The starting design was a 113-residue nanobody with no well-defined way of sitting on its target, a helix-turn-helix DNA binding domain protein from Wilnyevirus billnye. Every structure and every effect on binding described here came from computation, not experiment.

Target: MSEIQAMDPMAYRLLAIRRGLILKIDTGMELTRTATSLSVARRDGLTDKRTNRGALKDVNAFLETHGVPAAWSRTYPNG

Starting nanobody: DVQLQASGGGSVQAGGSLRLSCVASQNISSFAVMGWYRQVPGSQRERVALIGYKIAYLAGSVEGRFTISRDNAKNSIYLQMNNLKPEDSAVYYCRALSDSSYWGQGTQVTVSS

Predicted complex (target, then binder):
């Protein structure tokens, strides 16, 4: 509840990218037809990793700076 | 353990500039996020600026006045602070985050009117 009230636009973008990475890891599907979540994270400078799992670690690190706990895929629940 | 050493603080008149440096004891390419926080006595540390591999975030109160940069060859990040105001006076801390969070010693910035 309090995280929603304090969340800035960057945090919302990071959460969306994170959801896409987790979806890709767990299902093989992408959130959108226009770009992969990995490519968006790399283009935005959030990660230099070439795997969804590596990118997810980096995005979680950014989210922790905004007070958002890490979240992981069902396939790799410890990262 | 990772050691972070912050430097470059000092006293300056309002409107002046300072450049803070933070040097890491290991290659900073291993940190997904680095940044600067500041603290006045009696308050919690506030986030000032973050930097990833390319993207930078600046708190609204310093946007347009401060710039954060990263130099992997020197294992350093920098905070260029322009048009300083008395409310920018604080102890500034650098931070590096990966699977753990590491903090540097503070460096004092004092801005007199």
């Amino acid at each position: 509840m309090s995280e929603i009230q304090a969340m800035d636009p960057m945090a919302y973008r990071l959460l969306a990218i994170r959801r896409g990475l987790i979806l890709k890891i767990d299902t093989g599907m992408e959130l959108t037809r226009t770009a992969t979540s990995l490519s968006v994270a790399r283009r935005d400078g959030l990660t230099d990793k070439r795997t969804n799992r590596g990118a997810l670690k980096d995005v979680n690190a950014f989210l922790e700076t905004h007070g958002v706990p890490a979240a992981w895929s069902r396939t790799y629940p410890n990262g | 353990d990772v050691q972070l050493q912050a430097s470059g603080g000092g006293s300056v008149q309002a409107g002046g500039s300072l450049r803070l440096s933070c040097v890491a004891s290991q290659n900073i390419s291993s940190f997904a996020v680095m940044g600067w926080y500041r603290q006045v006595p009696g308050s919690q540390r506030e986030r000032v600026a973050l930097i990833g591999y390319k993207i930078a975030y600046l708190a609204g109160s310093v946007e347009g006045r401060f710039t954060i940069s990263r130099d992997n060859a020197k294992n350093s990040i920098y905070l260029q602070m322009n048009n300083l105001k008395p409310e920018d006076s604080a102890v500034y801390y650098c931070r590096a985050l990966s699977d753990s969070s590491y903090w540097g010693q503070g460096t004092q910035v004092t801005v007199s009117s």

Residues are numbered sequentially along each chain, not by an antibody scheme. Each round made substitutions in the incumbent, the best nanobody so far, and was compared with it.

Round 1 made S98E in CDR3, at a serine with no assignable contacts. For binding to the target, the substitution was predicted to be harmful. The variant also lacked a reliable pose, so no contact could explain the decline.

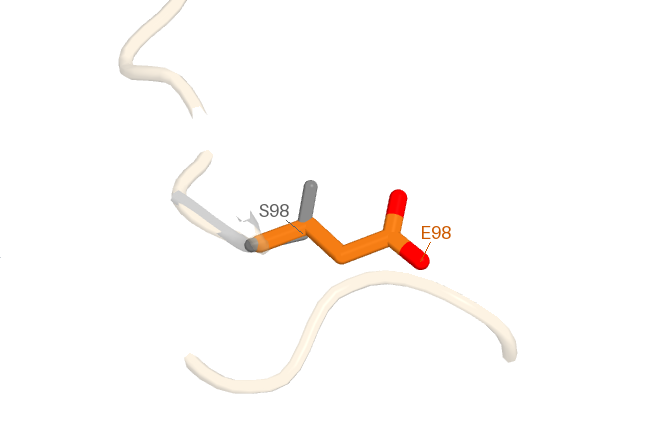
S98E, with the old binder overlaid on the new pose, the old side chain gray and the new one orange; target residues, blue in these close-ups, are too distant to be drawn here. In every panel, a dashed line is a polar contact in that particular model; the description keeps to bonds found in a majority of the models.

Round 2 tried Y53Q in CDR2, replacing a tyrosine whose partners were unknown. With this substitution, the target was expected to find the nanobody a looser partner. Exchanging the ring for a flexible amide left the placement just as uncertain.

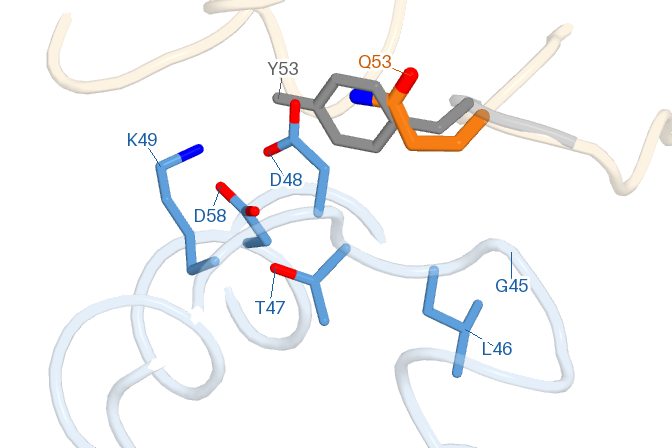
Y53Q, shown with target residues G45 to K49 and D58.

Round 3 introduced G52V at the neighbouring CDR2 glycine, also without established contacts. It left the modelled hold on the target looser. No dependable pose emerged to show why, and the starting design remained the incumbent.

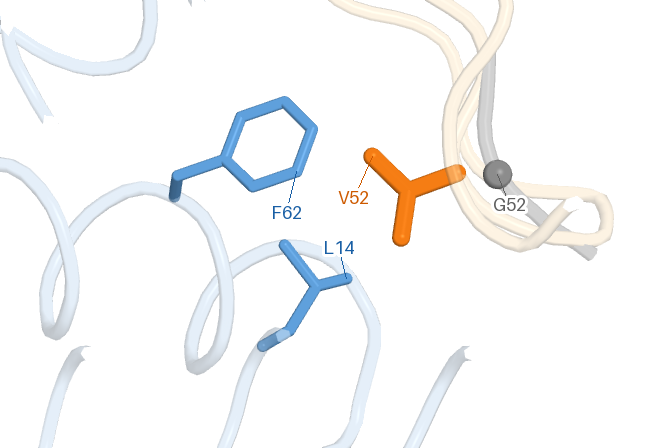
G52V, with the old binder overlaid on the new pose and target L14 and F62 drawn.

Round 4 combined Y53A and K54R, at two CDR2 positions that had no defined partners. The computed call was better, and the pair was carried forward.

The nanobody now had a credible pose. Its A53 and R54 both formed backbone-to-backbone hydrogen bonds with G45, in a target loop, and A53 rested against target T47. R54 also packed against target G45, hydrogen-bonded to the backbone of target R42 and T47, and formed a salt bridge with target D48. A small residue probably let the two backbones approach, while arginine offered several hydrogen-bond donors and a positive charge. Because the substitutions arrived together, neither could be credited alone.

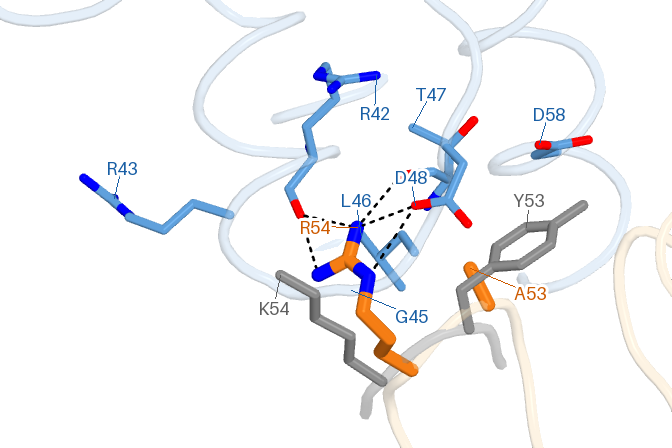
Y53A and K54R, shown with target R42, R43, G45 to D48 and D58.

Round 5 paired G52Q with Y57S in CDR2. G52 had only grazed target G45 and F62, while Y57 lay against target M10. Judged against the incumbent, the variant's predicted hold was far looser, and its pose became unreliable. A polar amide near a hydrophobic surface, the loss of an aromatic ring, or both could have been responsible.

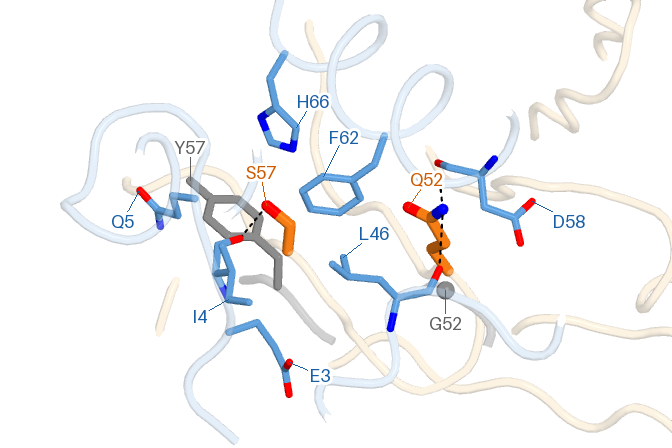
G52Q and Y57S, shown with target residues including L46, D58, F62 and H66.

Round 6 made R95T in CDR3, where the arginine had just brushed target T65. With it, the nanobody was predicted to bind much worse, and it no longer docked convincingly. So light a contact did not explain so large a loss. The arginine may have supported the nanobody's own loop structure.

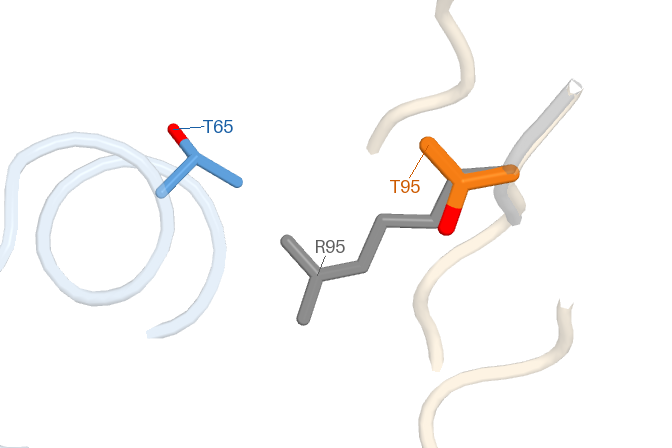
R95T, with the variant overlaid on the earlier design's pose and target T65 drawn.

Round 7 brought L97F and D99R into CDR3. L97 had packed against target A61 and E64, and D99 had formed a salt bridge with target K57. For predicted binding, the pair was harmful, and the variant had no trustworthy pose. Reversing a charge opposite a lysine plausibly created repulsion, though the bulkier phenylalanine could also have fitted poorly.

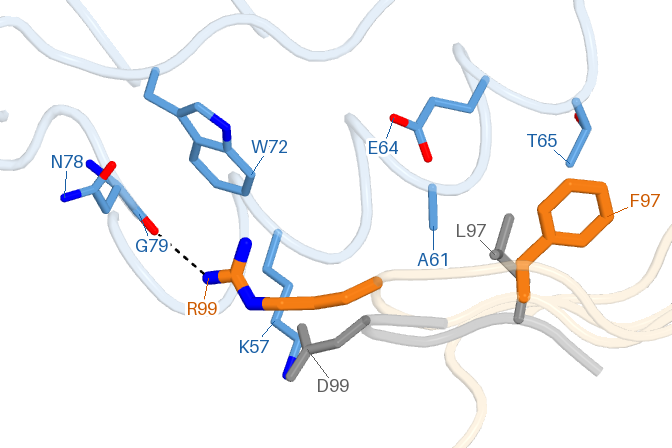
L97F and D99R, shown with target residues including K57, A61, E64 and T65.

Round 8 combined V33I in CDR1 with Y57W in CDR2. The valine had sat against target A61 and F62, and the tyrosine against target M10. The target was expected to find this variant a much looser partner. Its placement was uncertain. Both substitutions enlarged residues already touching the target, so crowding was a possible cause, at either position or both.

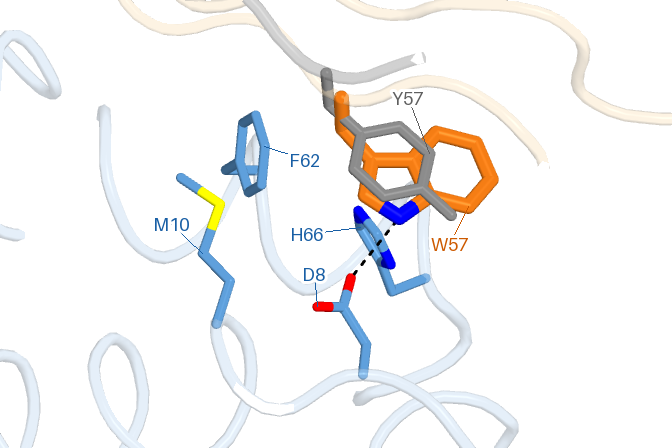
Y57W, shown with target D8, M10, F62 and H66.

Round 9 tested A53S, at the alanine that touched target T47 and shared a backbone hydrogen bond with target G45. It left the computed hold looser than the incumbent's, with no clear pose. Serine adds only a hydroxyl, but that group may have been costly to shield from water without a hydrogen-bond partner.

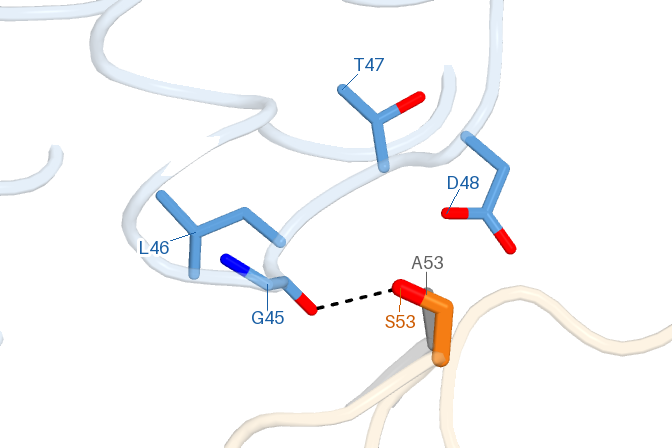
A53S, shown with target G45, L46, T47 and D48.

Round 10 made G52M, at the glycine that lay in faint contact with target G45 and F62. The computed call was far better, and this variant became the incumbent.

M52 packed against target L14, L46 and F62. Elsewhere, the nanobody's framework residue R47 gained contact with target T65, its L50 met target F62, and its I55 traded target F62 for M10. The long, flexible, nonpolar methionine probably filled hydrophobic space that glycine had left empty. Valine is shorter and branched, and glutamine is polar, which could account for their results. Neither was a clean comparison, however, since valine was tried in the starting design and glutamine alongside Y57S.

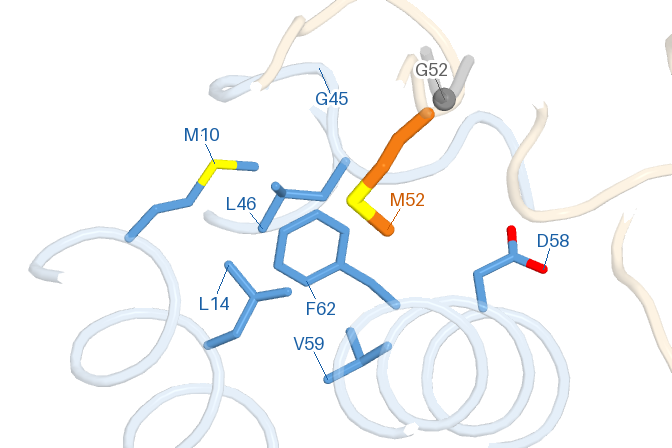
G52M, shown with target residues including M10, L14, L46 and F62.

Round 11 tried R54I. The arginine had bridged to target D48, packed against G45 and hydrogen-bonded to the target backbone at R42, G45 and T47. Against the incumbent, the variant's modelled hold was far looser, and the defined pose disappeared. Isoleucine has neither a charge nor side-chain donors, so it presumably could not replace that polar network.

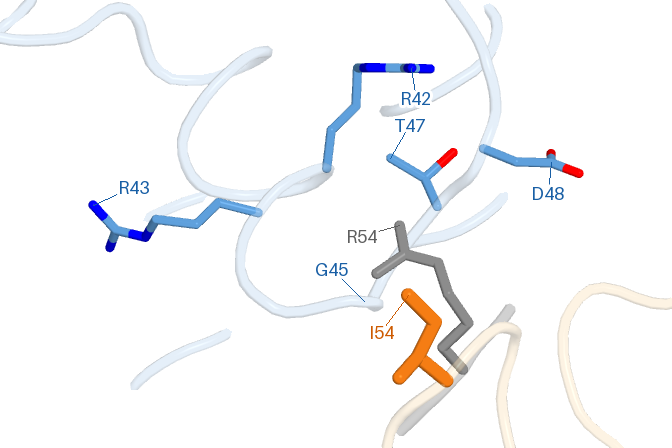
R54I, shown with target R42, R43, G45, T47 and D48.

Round 12 made R54Q, replacing the same arginine with its salt bridge and hydrogen bonds. This nanobody was predicted to bind much worse, again without a reliable pose. Glutamine can donate hydrogen bonds but is shorter and neutral, which suggested that polarity alone was not enough.

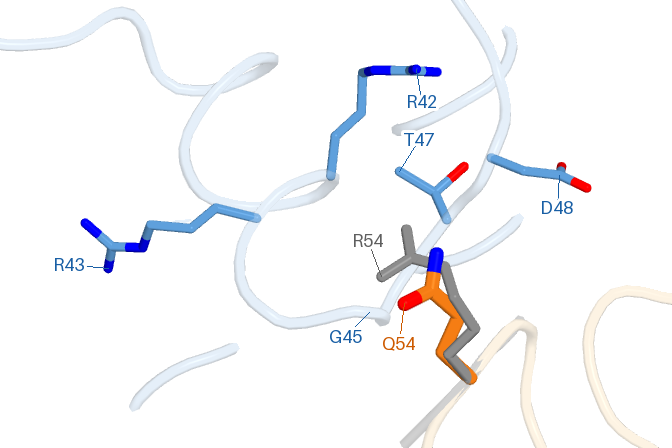
R54Q, shown with target R42, R43, G45, T47 and D48.

Round 13 introduced I55Y in CDR2. The isoleucine had packed against target M10, G45 and L46 and made a backbone-to-backbone hydrogen bond with G45. For binding to the target, the substitution was predicted to be beneficial, and it was kept.

Y55 retained the hydrogen bond and the contacts with target M10 and L46, and it packed against target F62 in place of G45. The broad ring probably covered more of the hydrophobic patch that M52 also occupied. The predicted gain came even though the nanobody's R54 lost its hydrogen bond to the backbone of target T47.

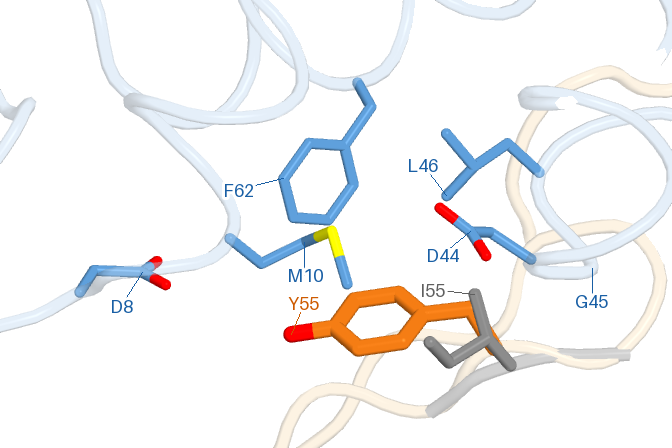
I55Y, shown with target residues including M10, G45, L46 and F62.

Round 14 tested R54T. In the new incumbent, the arginine still paired with target D48, packed against G45 and hydrogen-bonded to the backbone of R42 and G45. The target was expected to find the variant a far looser partner. T54 kept only the backbone-to-backbone bond with target G45. Like the isoleucine and glutamine variants, it suggested that the position depended on arginine's reach and charge.

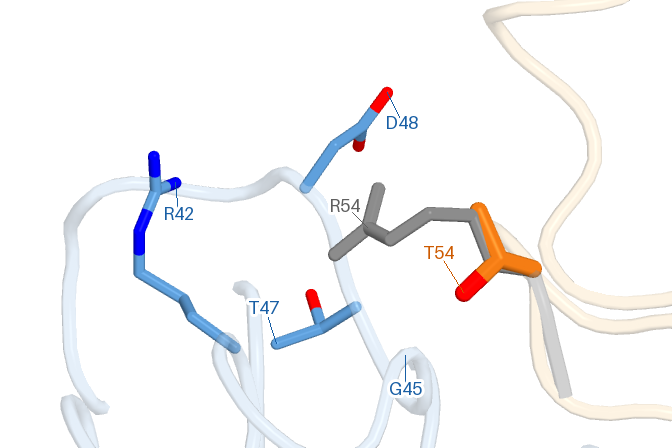
R54T, shown with target R42, G45, T47 and D48.

Round 15 combined R95G and L97M in CDR3. R95 had lightly touched target T65, and L97 had rested on target A61. The pair left the predicted hold much looser and the pose unresolved. Removing the arginine might have sufficed, given the earlier R95T result, but the methionine's share could not be separated.

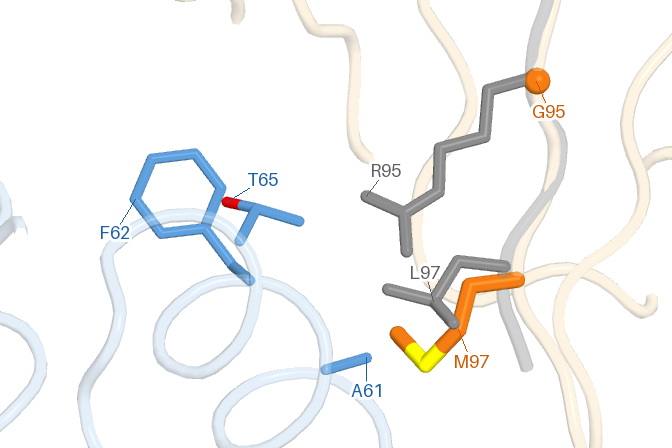
R95G and L97M, with the variant overlaid on the earlier design's pose and target A61, F62 and T65 drawn.

Round 16 made A53L, at the alanine that lay against target T47 and bonded through its backbone to target G45. The computed call was far worse.

L53 lost both contacts and packed against target D48 instead. The nanobody's R54 gained a hydrogen bond to the backbone of target R43 but lost its salt bridge with D48, and its L50 came away from target F62. The larger side chain probably pushed CDR2 out of position. Together with the serine result, this suggested that the site suited a residue both small and nonpolar.

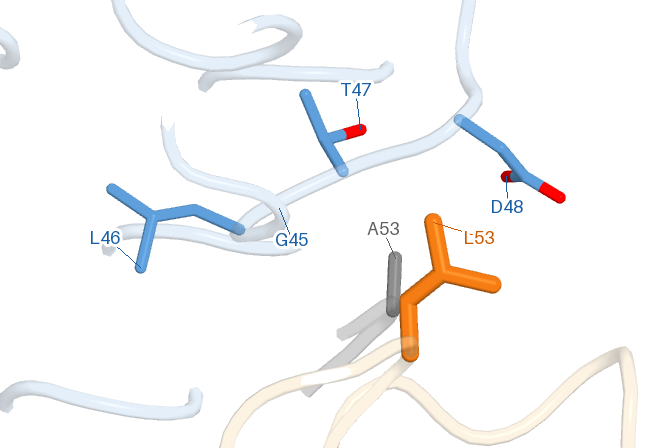
A53L, shown with target G45, L46, T47 and D48.

The best design overall was the incumbent from round 13, carrying G52M, Y53A, K54R and I55Y, all in CDR2. It had a confidently modelled interface and was predicted to bind far better than the starting nanobody.

Final nanobody: DVQLQASGGGSVQAGGSLRLSCVASQNISSFAVMGWYRQVPGSQRERVALIMARYAYLAGSVEGRFTISRDNAKNSIYLQMNNLKPEDSAVYYCRALSDSSYWGQGTQVTVSS

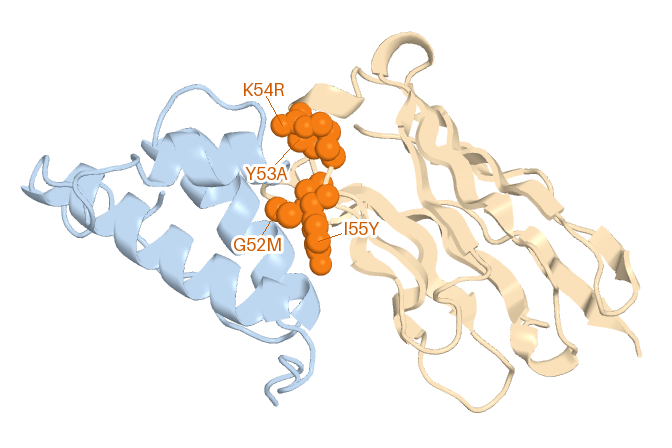
The whole final complex, with the target pale blue, the nanobody pale orange and the side chains that differ from the start as orange spheres.

The predictions favored a binder whose CDR2 ran closely along the target loop from G45 to D48, with positions 53 to 55 hydrogen-bonding backbone to backbone with target G45. That arrangement went with a small nonpolar alanine at 53 and an arginine at 54, reaching target D48 and the backbone of R42. Beside it, a flexible methionine at 52 and an aromatic tyrosine at 55 together covered the target's hydrophobic M10, L46 and F62.

Unchanged nanobody residues completed the modelled interface. V33, L50, Y57 and L97 packed around target A61, F62 and T65, and A32 touched target D58. Framework R47 formed a salt bridge with target E3, hydrogen-bonded to the backbone of T65 and packed against T65 and H66.

The predictions argued against bulk or a hydroxyl at nanobody position 53, a neutral residue at 54, and replacing R95, despite its slight contact. Changes at 33, 57, 97 and 99 fared poorly only in pairs, so they were weaker warnings. Above all, the models favored close backbone pairing with the target loop, flanked by a salt bridge and a well-filled hydrophobic patch.